Interviewer: What is the target?

Designer: HxlR, a bacterial transcriptional activator of the helix-turn-helix type.

Interviewer: The target sequence is MKVGISCDLKRAGDRDFRCFFELSQQVIGGKWKFKILFYLSQNSVMRFGELRDAIYGISEKVLIQQLKELAADQIVHREVYKQVPPKVEYSLTPLGQTLIPTLENLFDWGQKYASHLVAQKCNMPIEPGEILDDIELRVKEVTD

The starting binder, a 64-residue miniprotein, is SEEIEELEEILYDLNLFAREIKFAIKEAEEKGAKEEVLRSLRKRLRFTRNEIIDTQREIQELQQ

Folding the sequences together gives this model.
């Protein structure tokens, strides 16, 4: 049964896409952008060093590049304070704030999936979509 | 080229953040911050400087 999804090539700005999920992936997808956006959603403003410290394994070059892309897409606001010492702050734009429920749902789904994996390894029954109590601790306990 | 322009923008920000760390070290020293804090800041400055050098090398390689 077809649900009316158009496969026509669409263009918005510099981006070509055939469905809106593709557009979403182009704007906020990849290895790092969900983490960056999630931390910005949990804090009103973050400095570069705070973001770098929050995101394990990211290099400064990669973080700068990711933030530049998010700013170019108007999801992240970069504020430079011309002072001594210089200060640069990052925050979600009003458009970027509309992603907060989506980011929270993605985080919650990760907990559901981790709960499933823990239950499977421990041979425990679990309902689809259940989140085990203390899931962070439980994941640590089953990790060898 | 567009690749070089992107790397130059990255380099600009790396230098900006290195300068920010340098001032943070200076301020921490003046306020008598704990040695652990100073060691951490100096380590971060060293990492940022290494990324600057690597980025400069990438730009040079693309210009050849």
């Amino acid at each position: 049964m077809k649900v009316g999804i158009s496969c026509d090539l669409k263009r918005a700005g510099d981006r070509d896409f055939r469905c809106f999920f593709e557009l979403s992936q182009q704007v906020i997808g990849g290895k790092w952008k969900f983490k960056i956006l999630f931390y910005l959603s949990q804090n009103s403003v973050m400095r570069f060093g705070e973001l770098r410290d929050a995101i394990y394994g990211i290099s400064e070059k990669v973080l700068i590049q990711q933030l530049k892309e998010l700013a170019a897409d108007q999801i992240v606001h970069r504020e430079v304070y011309k002072q001594v010492p210089p200060k640069v702050e990052y925050s979600l734009t009003p458009l970027g704030q509309t992603l907060i429920p989506t980011l929270e749902n993605l985080f919650d789904w990760g907990q559901k999936y981790a709960s499933h994996l823990v239950a499977q390894k421990c041979n425990m029954p679990i309902e689809p979509g259940e989140i085990l109590d203390d899931i962070e601790l439980r994941v640590k306990e089953v990790t060898d | 080229s567009e690749e070089i322009e992107e790397l130059e923008e990255i380099l600009y920000d790396l230098n900006l953040f290195a300068r920010e760390i340098k001032f943070a070290i200076k301020e921490a020293e003046e306020k008598g911050a704990k040695e652990e804090v100073l060691r951490s800041l100096r380590k971060r400055l060293r990492f940022t400087r290494n990324e600057i050098i690597d980025t400069q090398r990438e730009i040079q390689e693309l210009q050849q």

Where does it sit?

Designer: Its two helices cover a site combining the target's helical residues, including Phe48, Glu60, Lys61 and Ile64, with strand residues Arg78 and Val88 and a loop carrying Val84, Pro85 and Pro86. All structures and binding outcomes here are computed predictions, not measurements.

Interviewer: Each round mutates the best binder so far, the parent. Do Leu16Tyr and Phe17Ile gain or lose affinity?

Designer: They lose a great deal, in the prediction. Leu16 lies against target Pro86 and Val88, and Phe17 against Phe48, Ile64 and Val88. The variant cannot be placed reliably, but the new shapes may fit this hydrophobic patch poorly.

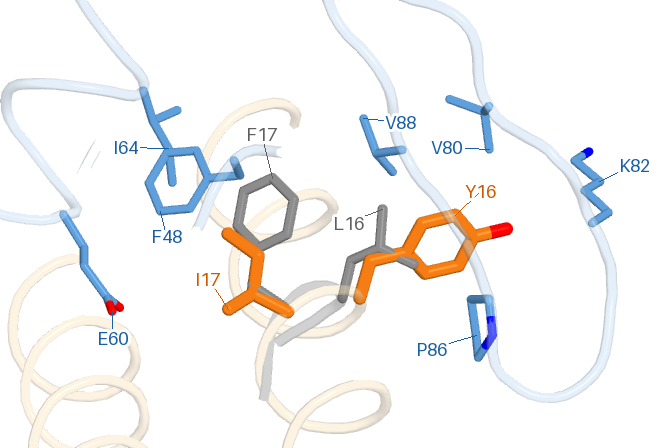
Leu16Tyr and Phe17Ile near target Phe48, Ile64, Pro86 and Val88, with old side chains gray, new ones orange and target residues blue. Only one of the repeated predictions is pictured each time, with dashes for its possible hydrogen bonds; a bond that most other predictions lack is treated as absent in the text.

Interviewer: Do Phe17Tyr and Glu20Gln bring stronger binding?

Designer: No, predicted binding weakens, and the placement is uncertain. Tyrosine keeps the ring, but neutral glutamine cannot reproduce Glu20's salt bridge with target Arg47, a possible cause.

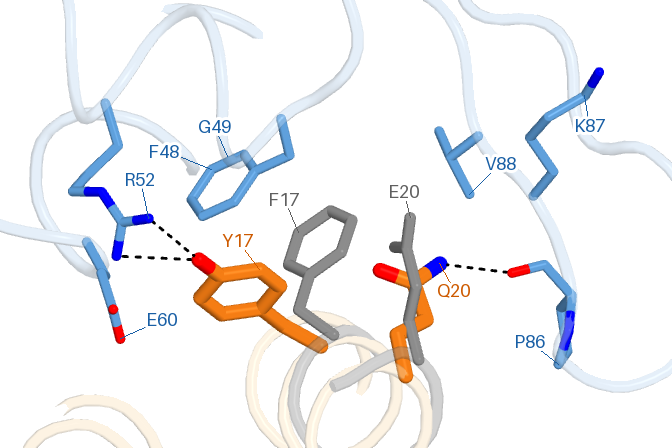
Phe17Tyr and Glu20Gln near target Phe48, Glu60 and Val88.

Interviewer: Your verdict on Asp13Lys with Arg44Gln?

Designer: A major predicted hindrance. Asp13, on the first helix, touches target Ile64 and pairs with Arg78; Arg44, on the second, pairs with Asp53. No dependable structure emerges, but reversing one charge and removing the other would forfeit both salt bridges.

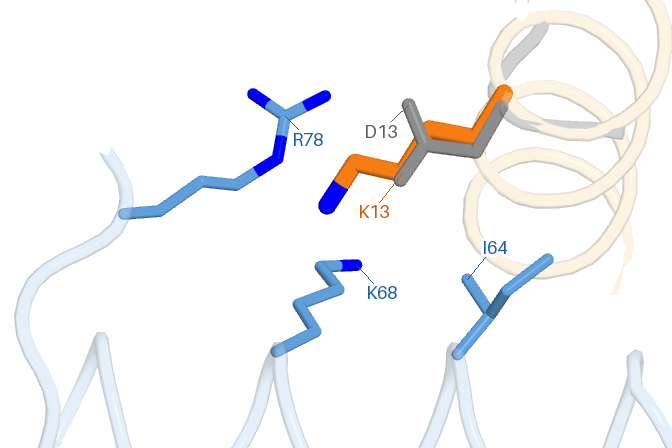
Asp13Lys overlaid on the parent's pose, with target Ile64, Lys68 and Arg78.

Interviewer: Do Leu7Glu and Asp13Trp leave affinity intact?

Designer: No, modelled affinity drops, with no settled placement. Leu7 only grazes target Lys61, so I suspect the bulky, uncharged tryptophan facing Arg78, though the mutations cannot be separated.

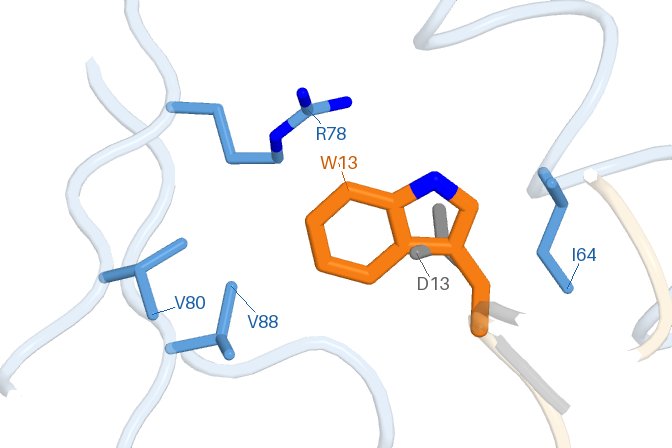
Asp13Trp near target Ile64, Arg78 and Val88.

Interviewer: What is expected of Phe17Tyr with Thr48Glu?

Designer: Probably diminished binding. Binder Thr48 touches and hydrogen-bonds to target Glu60. The variant's position is unclear, but a glutamate there could repel that acid.

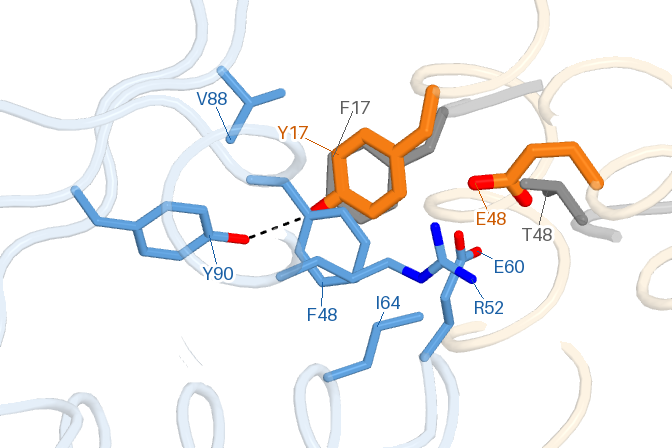
Phe17Tyr and Thr48Glu near target Phe48, Arg52 and Glu60.

Interviewer: Do Glu9Asp and Phe17Tyr improve binding?

Designer: Yes, in the prediction, and this becomes the parent. The shorter Asp9 keeps the salt bridge with target Lys68 and also rests against it. Tyr17 retains target Phe48 but trades Ile64 and Val88 for Gly49 and Glu60, a more polar setting that may suit its hydroxyl. Binder Arg44 no longer crowds the like-charged target Arg52, while binder Glu51 loses its hydrogen bond to Glu60's backbone. Neither mutation earns sole credit, but tyrosine's earlier losses may reflect its companions.

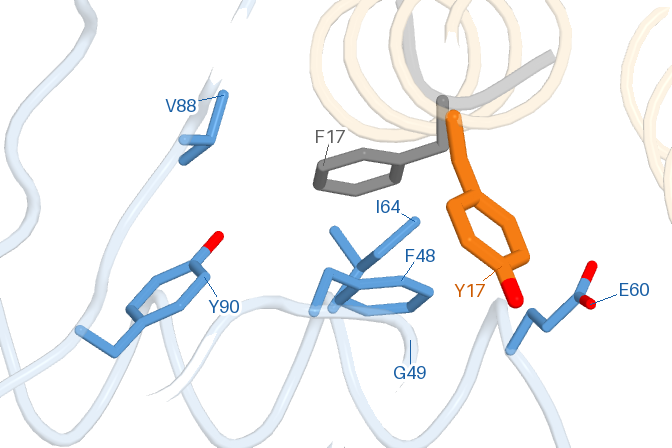
Phe17Tyr near target Phe48, Gly49, Glu60 and Ile64.

Interviewer: Do Asp13Leu and Asn15Ile gain or lose affinity?

Designer: They are predicted to lose heavily, leaving no trustworthy arrangement. Asn15 has no lasting target contact. Leucine could still touch target Ile64, but cannot balance Arg78's charge as Asp13 does, which seems the likelier problem.

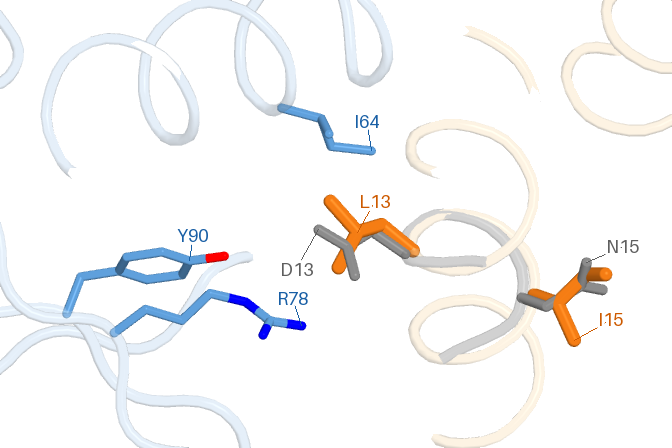
Asp13Leu and Asn15Ile overlaid on the parent's pose, with target Ile64, Arg78 and Tyr90.

Interviewer: Do Glu51Leu and Glu58Ile strengthen binding?

Designer: No, computed binding weakens sharply. On the second helix, Glu51 hydrogen-bonds to target Lys61's backbone, despite the nearby acidic Glu60, and Glu58 pairs with Lys61's charge. The variant's placement is unresolved, but hydrocarbon side chains can supply neither interaction.

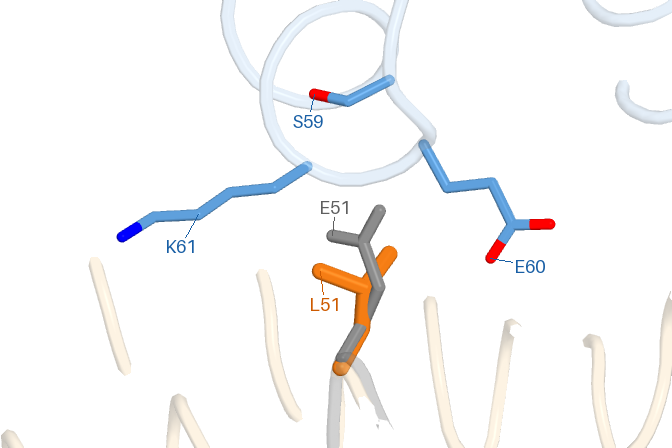
Glu51Leu overlaid on the parent's pose, with target Ser59, Glu60 and Lys61.

Interviewer: Are Arg19Val and Thr48Asn a help, a hindrance or neither?

Designer: A predicted help, and both carry forward. Arg19 touches target Pro86, whereas Val19 meets Pro85; a compact nonpolar group may suit those rings. Asn48 keeps threonine's hydrogen bond to target Glu60, with less surface contact, and binder Glu51 regains its bond to Glu60's backbone. Either mutation could be responsible.

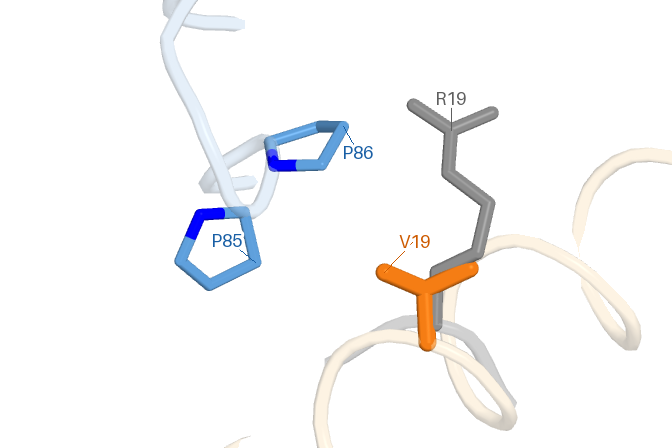
Arg19Val beside target Pro85 and Pro86.

Interviewer: Does affinity stay intact with Asp9Lys and Arg44Gly?

Designer: No, predicted affinity falls steeply, with no reliable pose. Asp9 only brushes target Lys68 in this parent, but lysine would bring like charges together. Glycine removes Arg44's salt bridge with target Asp53 and may loosen the helix.

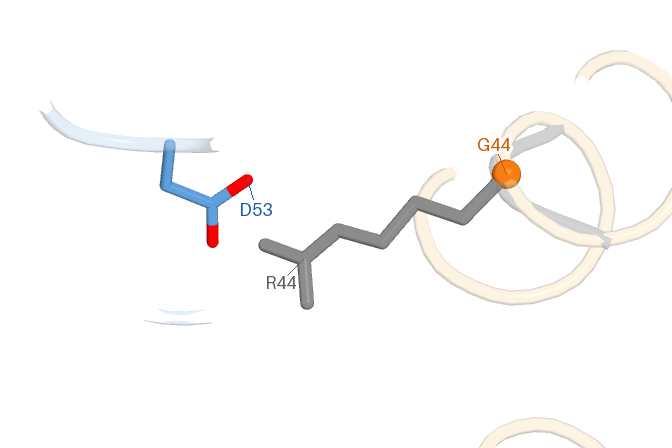
Arg44Gly overlaid on the parent's pose, with target Asp53.

Interviewer: What do you expect from Ile10Glu with Glu51His?

Designer: Probably much weaker binding. Ile10 nestles against target Lys61, Ile64 and Gln65, where a charge may be costly to bury. Histidine may not reproduce Glu51's hydrogen bond to target Glu60's backbone. Both are guesses, since the variant's position is uncertain.

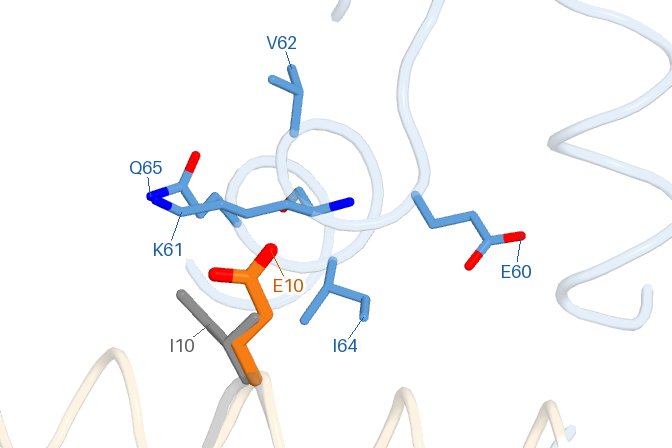
Ile10Glu overlaid on the parent's pose, with target Lys61, Ile64 and Gln65.

Interviewer: Do Glu51Asn and Glu58Gln improve binding?

Designer: No, they make modelled binding far worse. Asn51 hydrogen-bonds to target Glu60, but Glu51's backbone bond and close contact there are gone. Gln58 hydrogen-bonds to target Lys61 in place of a salt bridge. Polarity alone appears insufficient; charge or reach probably matters.

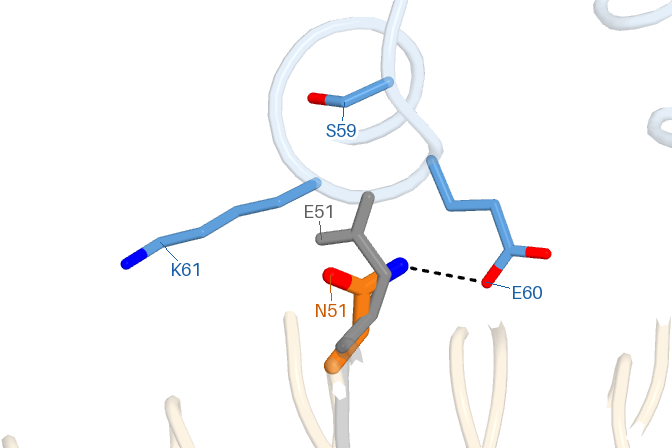
Glu51Asn near target Ser59, Glu60 and Lys61.

Interviewer: Is affinity gained or lost with Leu16Phe and Phe23Lys?

Designer: Lost, by a wide predicted margin. Leu16 rests on target Pro86, and Phe23 covers Val84 and Pro85. Without a dependable structure, I can only infer that a larger ring crowds this loop or that lysine covers it poorly.

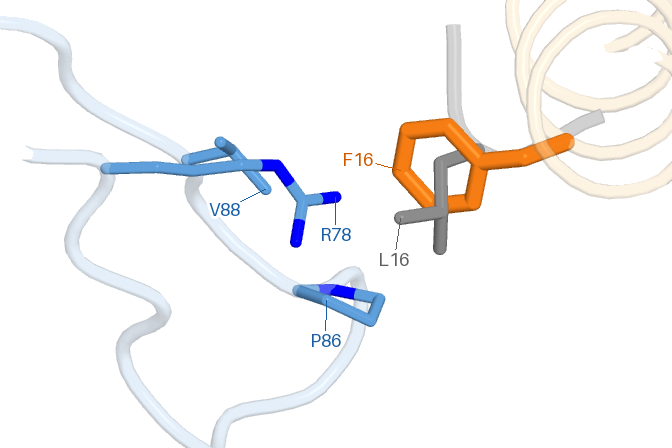
Leu16Phe near target Arg78, Pro86 and Val88.

Interviewer: Do Leu14Met and Arg44Lys bring stronger binding?

Designer: Yes, stronger binding is predicted, making this the parent. Leu14 touches target Glu60 and Ile64; Met14 touches Glu60 and Lys61, perhaps because its flexible chain fits along theirs. Lys44 preserves the salt bridge with target Asp53, and binder Glu51 gains contact with Ser59. The mutations' individual shares are unknown.

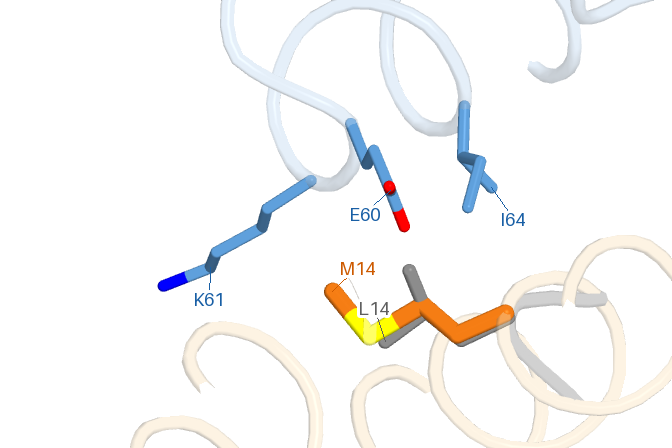
Leu14Met near target Glu60, Lys61 and Ile64.

Interviewer: How do you judge Asp13Trp with Met14Asp?

Designer: A severe predicted hindrance, with no clear placement. Tryptophan gives up the pairing with target Arg78, while aspartate would replace methionine's nonpolar contact with a negative charge beside target Glu60.

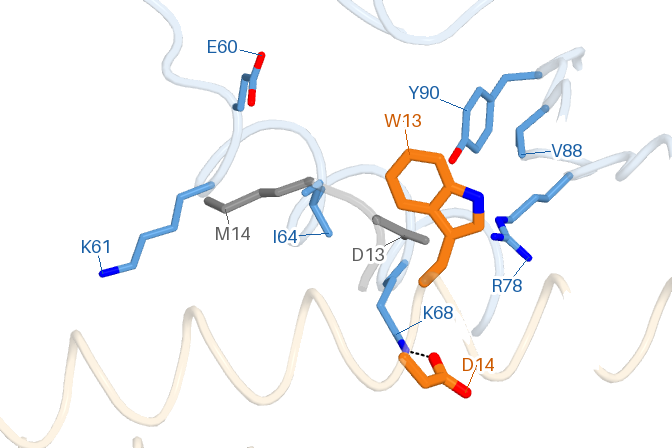
Asp13Trp and Met14Asp near target Glu60, Lys61, Ile64 and Arg78.

Interviewer: Do Asp13Ser and Glu51Tyr leave affinity intact?

Designer: No, computed affinity plunges. In this parent, Glu51 pairs with target Arg52, touches Ser59 and hydrogen-bonds to the backbone of Glu60 and Lys61. The variant has no firm pose, but tyrosine seems unlikely to sustain that network, and serine lacks the charge for target Arg78.

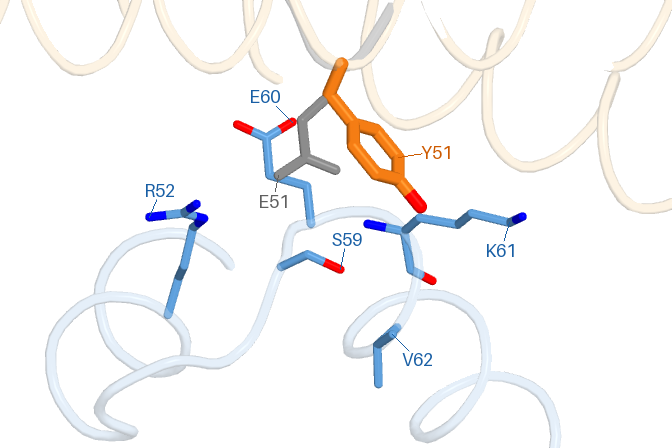
Glu51Tyr overlaid on the parent's pose, with target Arg52, Ser59, Glu60 and Lys61.

Interviewer: What is the expected outcome of Phe23Lys with Asn48Ile?

Designer: Probably greatly diminished binding, with the placement in doubt. Phe23's ring is lost from target Val84 and Pro85, and isoleucine's side chain cannot make Asn48's hydrogen bond to target Glu60. Either could matter.

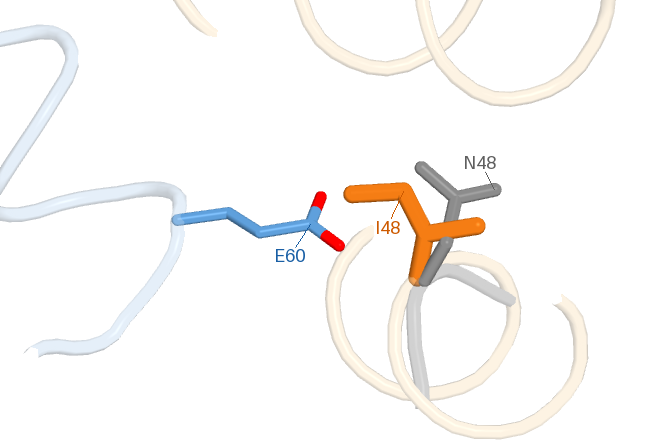
Asn48Ile overlaid on the parent's pose, with target Glu60.

Interviewer: Do Phe23Lys and Lys44Ala improve binding?

Designer: No, predicted binding is much worse. Lys23 still touches target Pro85 but loses Val84. Ala44 gives up the salt bridge with target Asp53 and merely skims Glu60. The loss could reflect thinner loop coverage, the missing charge pair or both.

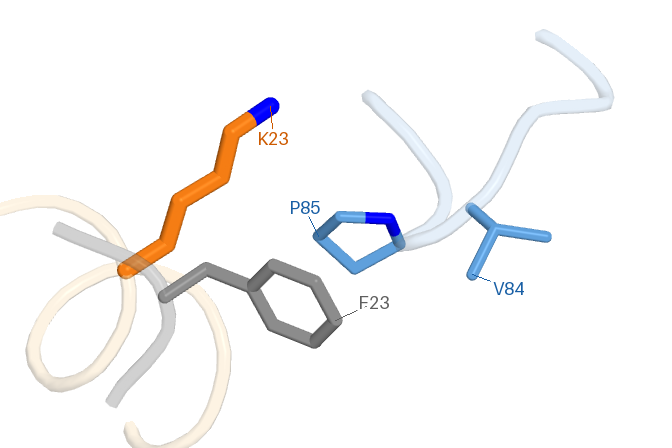
Phe23Lys beside target Val84 and Pro85.

Interviewer: Which design is best overall?

Designer: The one carrying Glu9Asp, Leu14Met, Phe17Tyr, Arg19Val, Arg44Lys and Thr48Asn. It is predicted to bind far better than the start, with a confidently modelled interface.

Its sequence is SEEIEELEDILYDMNLYAVEIKFAIKEAEEKGAKEEVLRSLRKKLRFNRNEIIDTQREIQELQQ

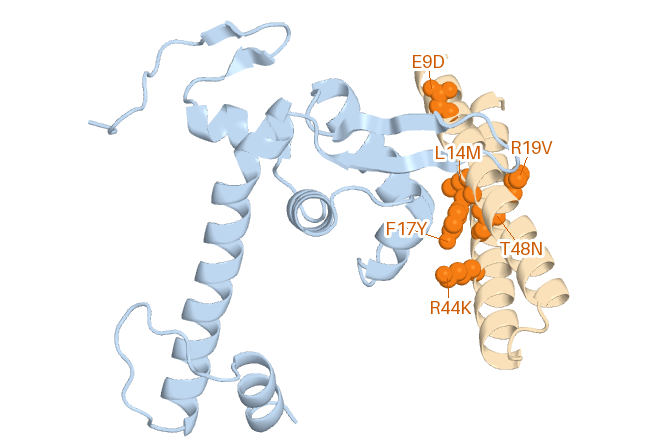
The final complex, with the target pale blue, the binder pale orange and side chains that differ from the start as orange spheres.

Interviewer: What does this target want from a binder?

Designer: The predictions favor matched charges around a nonpolar center, though mutations come in pairs, so individual preferences are inferences. Binder Asp9, Asp13, Glu20, Glu51 and Glu58 meet target Lys68, Arg78, Arg47, Arg52 and Lys61, respectively, and Glu51 also grips the target backbone. Position 44 appears to need a positive charge for target Asp53, and position 48 a small, neutral hydrogen-bond donor for Glu60.

For shape, they favor binder Ile10 and Met14 along the target helix bearing Lys61, Tyr17 against target Phe48, and binder Leu16 and Phe23 on the proline loop. They argue against reversing or removing the paired charges, putting acids at positions 10, 14 or 48, and swapping Phe23 for lysine. Every variant tried that replaces Asp13 or Glu51 is predicted to bind worse, so keep both.